# Designing an antibody Fv against a BolA-like protein

The target is a BolA-like protein from Pseudomonadota.

Target sequence: MSHTPTLERISQALEPIFPIELRFTDYTRPEAGRAPAAGSLYHLFVISRRFEGLPKIDRHRIVYEYLKPFIGHGIHNINMTLLAPSESRH

Starting Fv, numbered sequentially along its heavy (HC) and light (LC) chains: VH: EVQLVQSGAEVKKPGESLKISCKGSGYTFTSYYIGWVRQMPGKGLEWMGIIDPDNSYIRYSPSFQGQVTISADKSITTAYLQWSSLKASDTAMYYCARAQPGNPGLFSHWGQGTLVTVSS VL: DIVMTQTPLSSPVTLGQPASISCRSSQSVLLYPGSNLLYWLQQRPGQPPRLLIYEASNRASGVPDRFSGSGAGTDFTLKISRVEAEDVGVYYCMQTRRLPYTFGGGTKVEIK

Structure prediction before any mutation:
Amino acid sequence: MSHTPTLERISQALEPIFPIELRFTDYTRPEAGRAPAAGSLYHLFVISRRFEGLPKIDRHRIVYEYLKPFIGHGIHNINMTLLAPSESRH
Amino acid sequence: EVQLVQSGAEVKKPGESLKISCKGSGYTFTSYYIGWVRQMPGKGLEWMGIIDPDNSYIRYSPSFQGQVTISADKSITTAYLQWSSLKASDTAMYYCARAQPGNPGLFSHWGQGTLVTVSS
Amino acid sequence: DIVMTQTPLSSPVTLGQPASISCRSSQSVLLYPGSNLLYWLQQRPGQPPRLLIYEASNRASGVPDRFSGSGAGTDFTLKISRVEAEDVGVYYCMQTRRLPYTFGGGTKVEIK
């Protein structure tokens, strides 16, 4: 039985990068007759000092490795917005 | 120059409270984490926990959760380690260390240590 | 918790000779290829710890090039190519791949 990823579980998995801000949203597009499956599309928003000075590909790699237990076990598609604190001010 | 200056040695009795300090200077205090490390006499190093002084977010080692309080006052660039009731087993050297930005486990700068002695 | 095991416990060396310290972790500390969250610290007698090596193989600022780190995954080595009197002390490995951060038990380097 696959585990449904929750904000609590995602937050626990990402503790090592000490998120300043973390939002995890489950949204499903009801278009085009896709089979409705819990966890088919997620958006993760993270602000962390861990990302300072890193290119986006390295940020994604880091987060992917911490979330690896969920990949294929509840997360099939995930979009990520991964920012350093310096990039989030306006 | 980055400096972490800790409060002086303490001699206490079991049951007494204690708050030791770690004052950072030469850098923007709220941009870096402060970690605490214990070294019991003749023993190795133990990670106690870490704090982000900007928002007071704290992570404790499970061995120290509920045993100590880590805090910070960013207005005076100081981090603290506190006991409400000391035990003889709390006798140790306590170090604070500054973690590099973006790498909370990279402790590049260390305080000089605070020796805490707890005996009856 | 990731258990870090260091060997030897004590390494008496003749001045000018090499020293080699091993650190093994109970779980991989690799985050992704080329990034092992493994650190080496030096503690000279009566002094606080000092960062020597970060991410397995990178020397910290001001660390002499006689110190080198190597390894990946679960097996790591700190080498001192020619031991000097100032290298006496205890060396610790530390992992930060998972919380809680954990240290090895330490290896004492001393001149015989």

All structures and binding changes here are computed rather than measured, and reflect how a structure prediction model rates each variant's interface.

1. What happens when LC L31, which rests against target I62 and Y66, is shortened by the swap L31S? Computed binding drops sharply, and the starting design stays. The model cannot place the Fv reliably, so there are no new contacts to inspect. A small, polar serine probably covers these hydrophobic helix residues poorly.

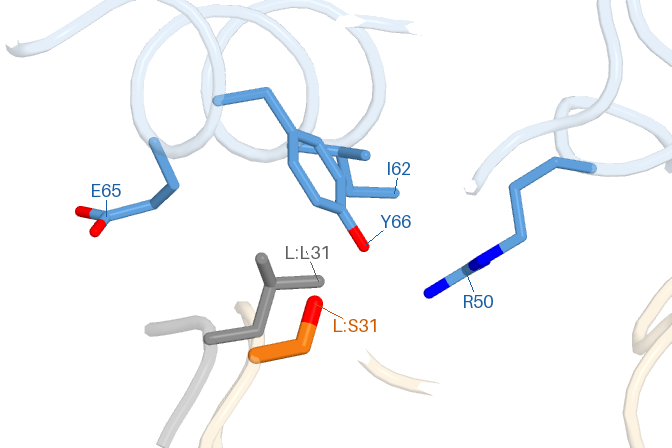
LC L31S near target R50, I62, E65 and Y66, with the old side chain gray, the new one orange and target residues blue. Here and below, any dashes link polar atoms that lie close in one sampled model; some don't hold up in repeat predictions, and the text doesn't count them.

2. Can a ring take over leucine's contacts with target I62 and Y66, as in LC L31H? This candidate is a far poorer predicted binder, with no dependable binding position. Histidine has more bulk than serine, but it is flat and polar, which may suit this patch less well than a branched hydrocarbon.

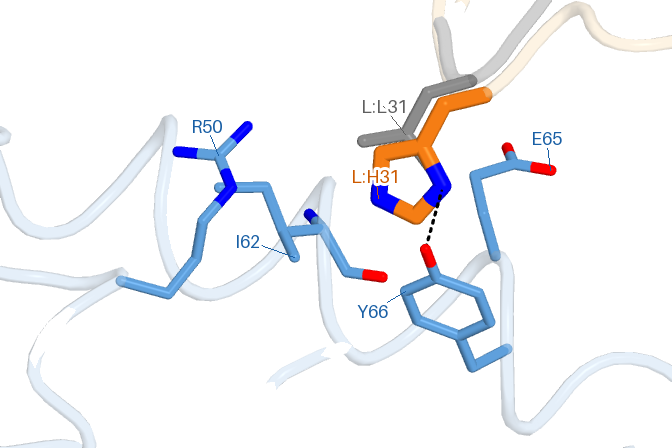
LC L31H with target R50, I62, E65 and Y66.

3. LC R97 lies against target Y66, so what does removing its side chain with R97G do? Computed binding goes up, making this the best design so far. The glycine backbone hydrogen-bonds to target Y66, while neighboring LC R98 now touches that tyrosine and forms a salt bridge with target E65. LC Y32 also reaches target D58, though HC Y33 loses target R49. Removing the arginine may let the loop settle more comfortably against the helix.

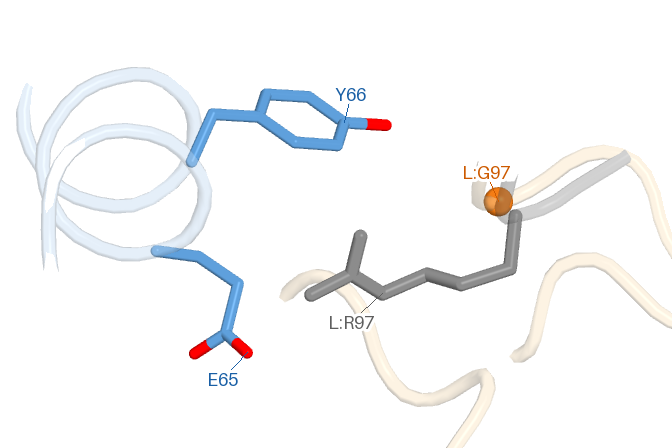
LC R97G beside target E65 and Y66.

4. How does LC Y32L fare, where the tyrosine lies across target D58, R61 and I62? The swap is predicted to be harmless, but brings no clear gain and is not kept. Leucine touches the same residues, and HC Y33 regains target R49. Nonpolar bulk seems to matter more here than the aromatic ring or its hydroxyl.

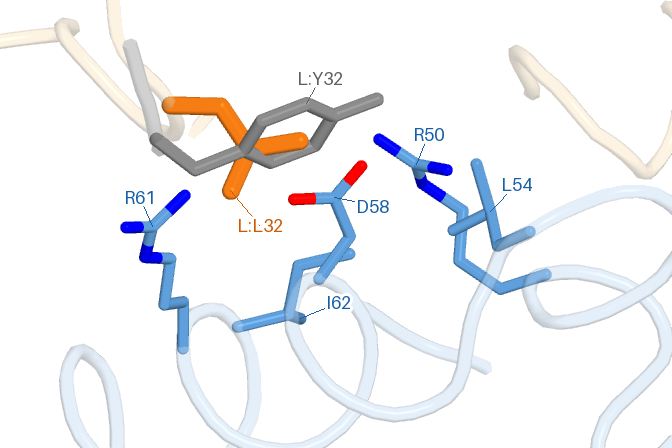
LC Y32L among target R50, L54, D58, R61 and I62.

5. What about the same substitution at HC Y33, which sits against target F18? HC Y33L brings a large predicted loss, and the model no longer settles on a bound arrangement. Tyrosine's broad ring may fit the target phenylalanine, or support the surrounding antibody loops, in a way leucine cannot.

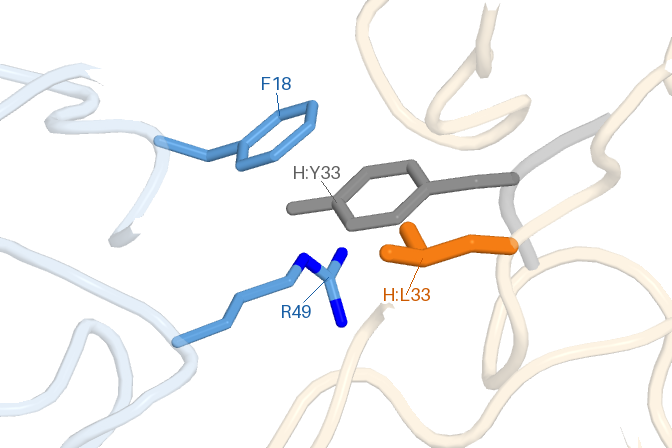
HC Y33L with target F18 and R49.

6. Does a negative charge suit the spot where LC Y32 meets target D58, R61 and I62? With LC Y32D, computed binding falls steeply, and the complex is too uncertain to interpret. Aspartate could in principle pair with target R61, but it probably lacks the nonpolar surface that tyrosine and leucine share, and target D58 may repel it.

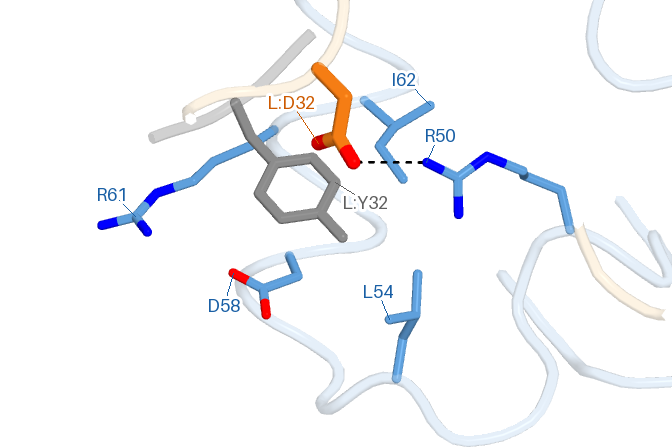
LC Y32D among target R50, L54, D58, R61 and I62.

7. LC Y101 only grazes target F18, so what follows from Y101V? The result is a much poorer predicted binder that the model cannot dock with confidence. Such a light contact does not explain the loss. The tyrosine may help shape its own loop or the junction between the antibody chains.

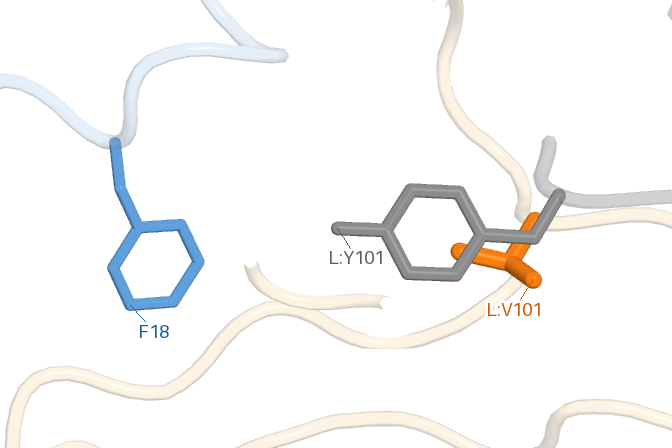
LC Y101V next to target F18.

8. What does a larger hydrophobic residue do at LC L99, which nestles against target E15, P16 and F18? LC L99F is predicted to be very harmful, and no trustworthy complex emerges. The space that holds leucine may be the wrong shape for a rigid phenyl ring.

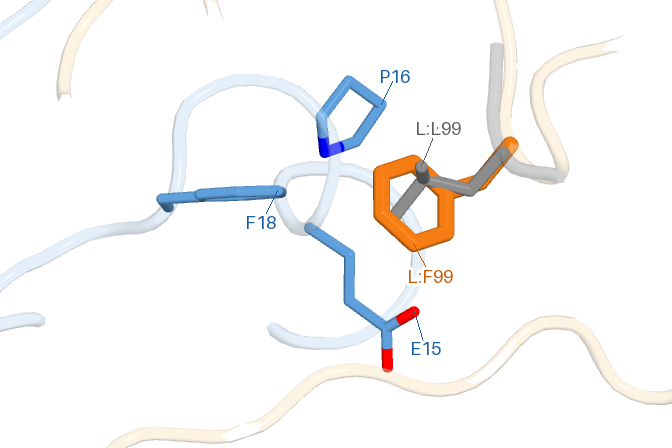
LC L99F laid onto the earlier design's pose, with target E15, P16 and F18.

9. LC G97 hydrogen-bonds to target Y66 through its backbone, so what if G97Y gives it a side chain again? This is a predicted gain and becomes the best design so far. Tyrosine keeps the backbone bond, lies against target E65 and Y66, and hydrogen-bonds to E65. HC Y33 regains target R49, while LC R98 lets go of target E65 and Y66, and LC L99 of target P16. The tyrosine's direct hold on the helix apparently outweighs those losses.

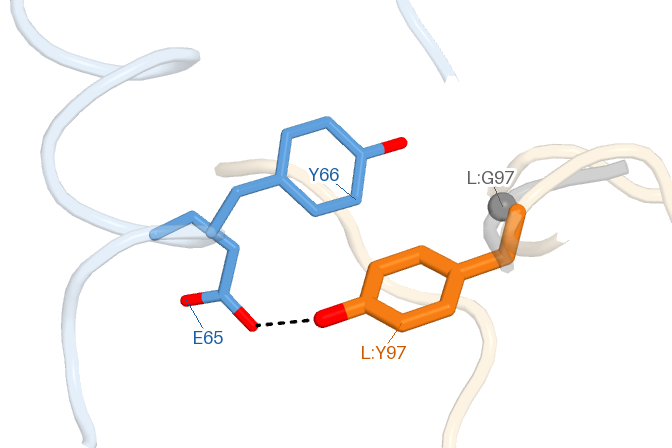
LC G97Y beside target E65 and Y66.

10. With LC L31 now touching target I62, E65 and Y66, how does L31E perform? Computed binding goes down, so leucine stays. The new contacts look attractive: glutamate forms a salt bridge with target R50, still touches I62 and Y66, and hydrogen-bonds to Y66. They do not account for the loss, but partly burying a charge near target E65 may cost more than the new bonds return.

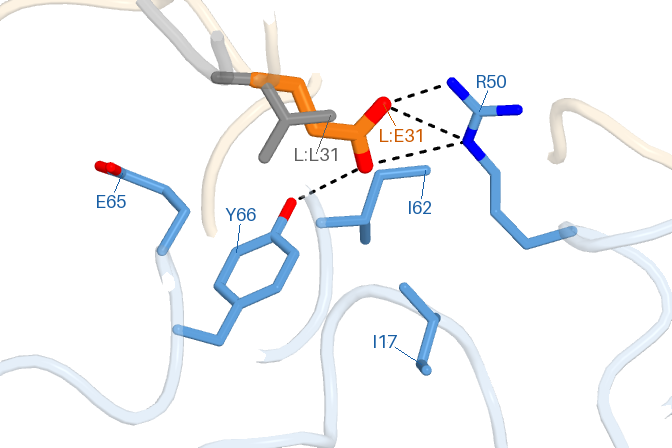
LC L31E with target I17, R50, I62, E65 and Y66.

11. What does LC L37K do at a position that just brushes target R50 and Y66? It is predicted to be harmful. The lysine puts its positive charge close to target R50, and repulsion is the likely cause. A new contact between HC P101 and target R49 does not appear to compensate.

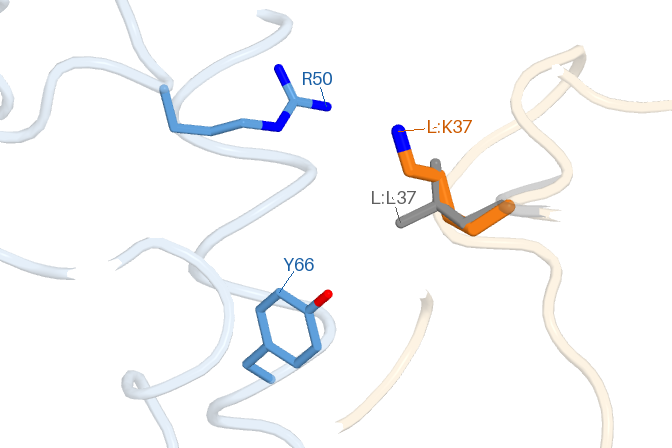
LC L37K near target R50 and Y66.

12. HC D54 forms a salt bridge with target R49, so what happens when D54N removes the charge? Computed binding is essentially unchanged, and the best design so far keeps its aspartate. Asparagine makes only glancing contact with the arginine. This salt bridge seems dispensable, at least when a polar residue of similar size takes over.

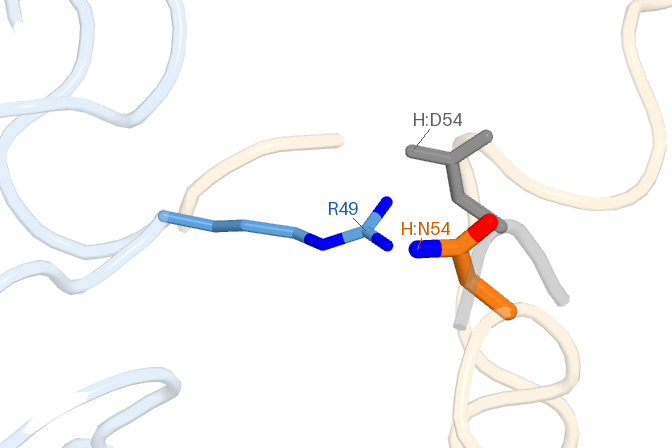
HC D54N next to target R49.

13. How does glutamate compare with LC Y97, which lies against and hydrogen-bonds to target E65 and Y66? LC Y97E gives a large predicted loss. The backbone bond to target Y66 survives and LC L99 recovers target P16, but the ring's contacts vanish and a negative charge sits beside target E65. Lost packing and repulsion probably both contribute.

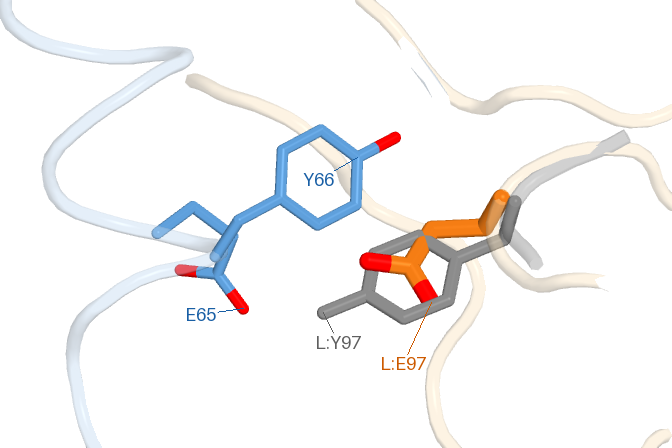
LC Y97E beside target E65 and Y66.

14. Can a flexible side chain fill the place of LC L99 against target E15 and F18? LC L99M makes a poorer predicted binder. Methionine only skims those residues, and HC P104 loses target F18, although HC P101 picks up target R49. Together with the phenylalanine result, this suggests that leucine's compact, branched shape matters beyond its hydrophobicity.

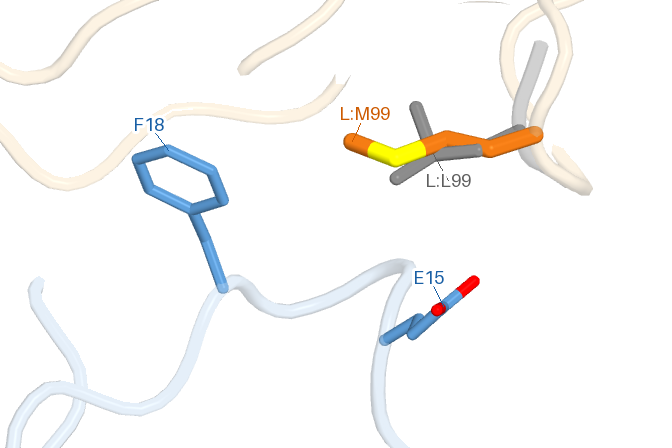
LC L99M with target E15 and F18.

15. What if LC L31W offers target I62, E65 and Y66 a broader surface than the leucine that touches them? Computed binding plunges, and the Fv's placement becomes unreliable. Tryptophan is probably too large. With serine, histidine and glutamate also falling short, the site appears to favor a medium-sized, nonpolar residue.

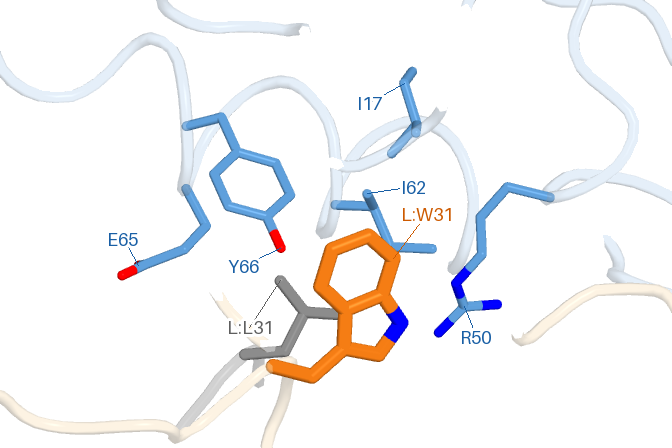
LC L31W laid onto the earlier design's pose, with target I17, R50, I62, E65 and Y66.

16. HC P101 has no consistent contact with the target, so what comes of P101Y? The swap is predicted to be helpful and is carried into the best design so far. Tyrosine lies against target R49, which in turn loses its contact with HC Y33 and its hydrogen bond to the HC T30 backbone. Aromatic rings pair well with arginine's flat, charged end, a plausible source of the gain, though removing proline may also relax the loop.

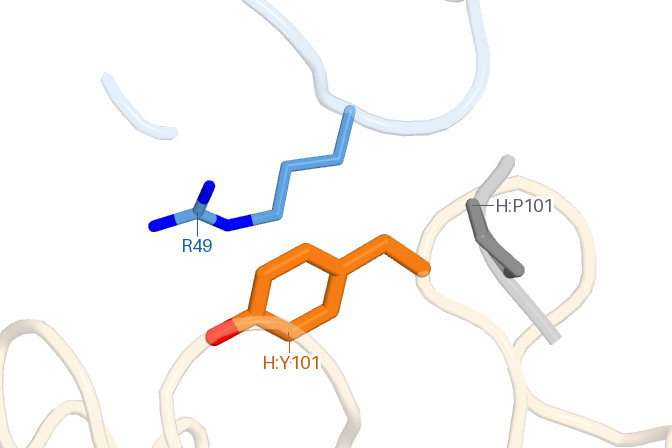
HC P101Y next to target R49.

17. Does tyrosine also suit the place of HC D52, which forms a salt bridge with target R49? HC D52Y sends computed binding far down. The tyrosine touches and hydrogen-bonds to the arginine, HC Y57 reaches target F18, and HC Y101 reaches target E52. However, the salt bridges from both HC D52 and HC D54 are gone, and neutral contacts seem a poor substitute for that charge pairing.

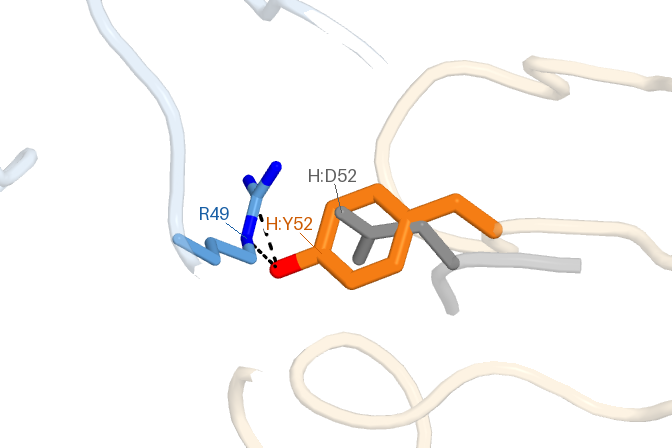
HC D52Y beside target R49.

18. What happens when HC D54F puts a phenyl ring in place of the other aspartate paired with target R49? There is a predicted loss, and the swap is dropped. Phenylalanine hardly reaches the arginine, though HC Y33 regains contact with it. Asparagine gave up the same salt bridge at no clear cost, so the likelier problem is a bulky, oily group in a polar spot.

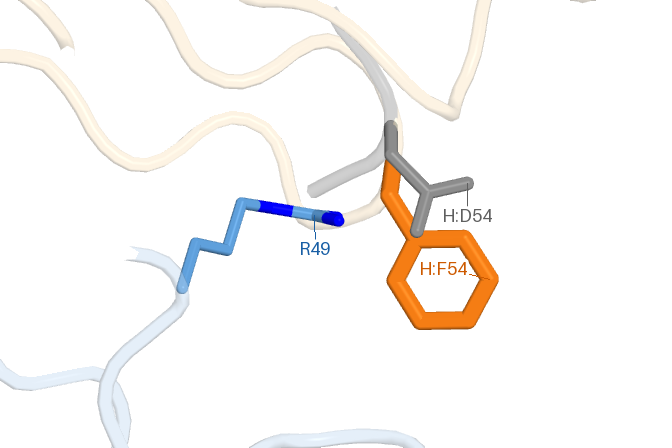
HC D54F beside target R49.

The best design overall is candidate 16, which carries LC R97Y + HC P101Y relative to the start, the LC swap having arrived by way of glycine. It is a far better predicted binder than the starting Fv, and the model is moderately confident in its interface.

Final sequence: VH: EVQLVQSGAEVKKPGESLKISCKGSGYTFTSYYIGWVRQMPGKGLEWMGIIDPDNSYIRYSPSFQGQVTISADKSITTAYLQWSSLKASDTAMYYCARAQYGNPGLFSHWGQGTLVTVSS VL: DIVMTQTPLSSPVTLGQPASISCRSSQSVLLYPGSNLLYWLQQRPGQPPRLLIYEASNRASGVPDRFSGSGAGTDFTLKISRVEAEDVGVYYCMQTYRLPYTFGGGTKVEIK

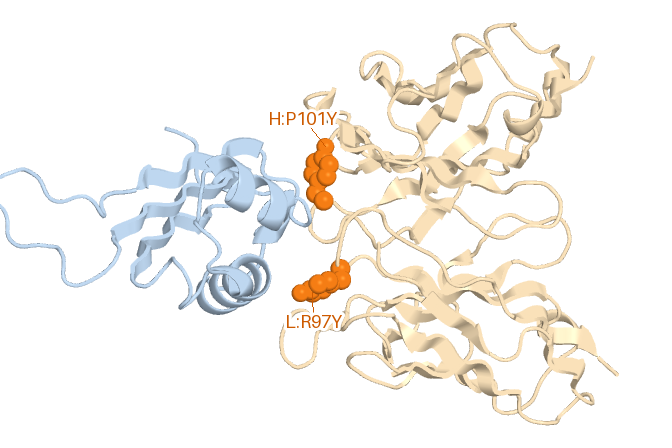
The final complex, with the target pale blue, the binder pale orange and the side chains that differ from the start as orange spheres.

So what does this target want from a binder? Along the target helix from D58 to Y66, the predictions favor uncharged side chains that fit closely. That means leucine at LC 31, tyrosine or leucine at LC 32, and at LC 97 a tyrosine that combines packing with hydrogen bonds to target E65 and Y66.

On the target loop, F18 is surrounded by HC Y33, I50, R59 and P104 and by LC L99, with HC R59 also forming a salt bridge to target E15. Shape appears to count here. The predictions favor leucine at LC 99 and tyrosine at both HC 33 and LC 101, even though the latter scarcely meets the target.

Around target R49, they favor aspartate at HC 52, tyrosine at HC 101 and a small polar residue, aspartate or asparagine, at HC 54. Next door, the HC G102 backbone hydrogen-bonds to target R50.

The predictions argue against acidic residues at LC 31, 32 and 97, a positive charge at LC 37 beside target R50, and large rings at LC 31, LC 99, HC 52 or HC 54. They also caution against trading a well-fitting side chain for a new hydrogen bond or salt bridge, which may not repay what is lost.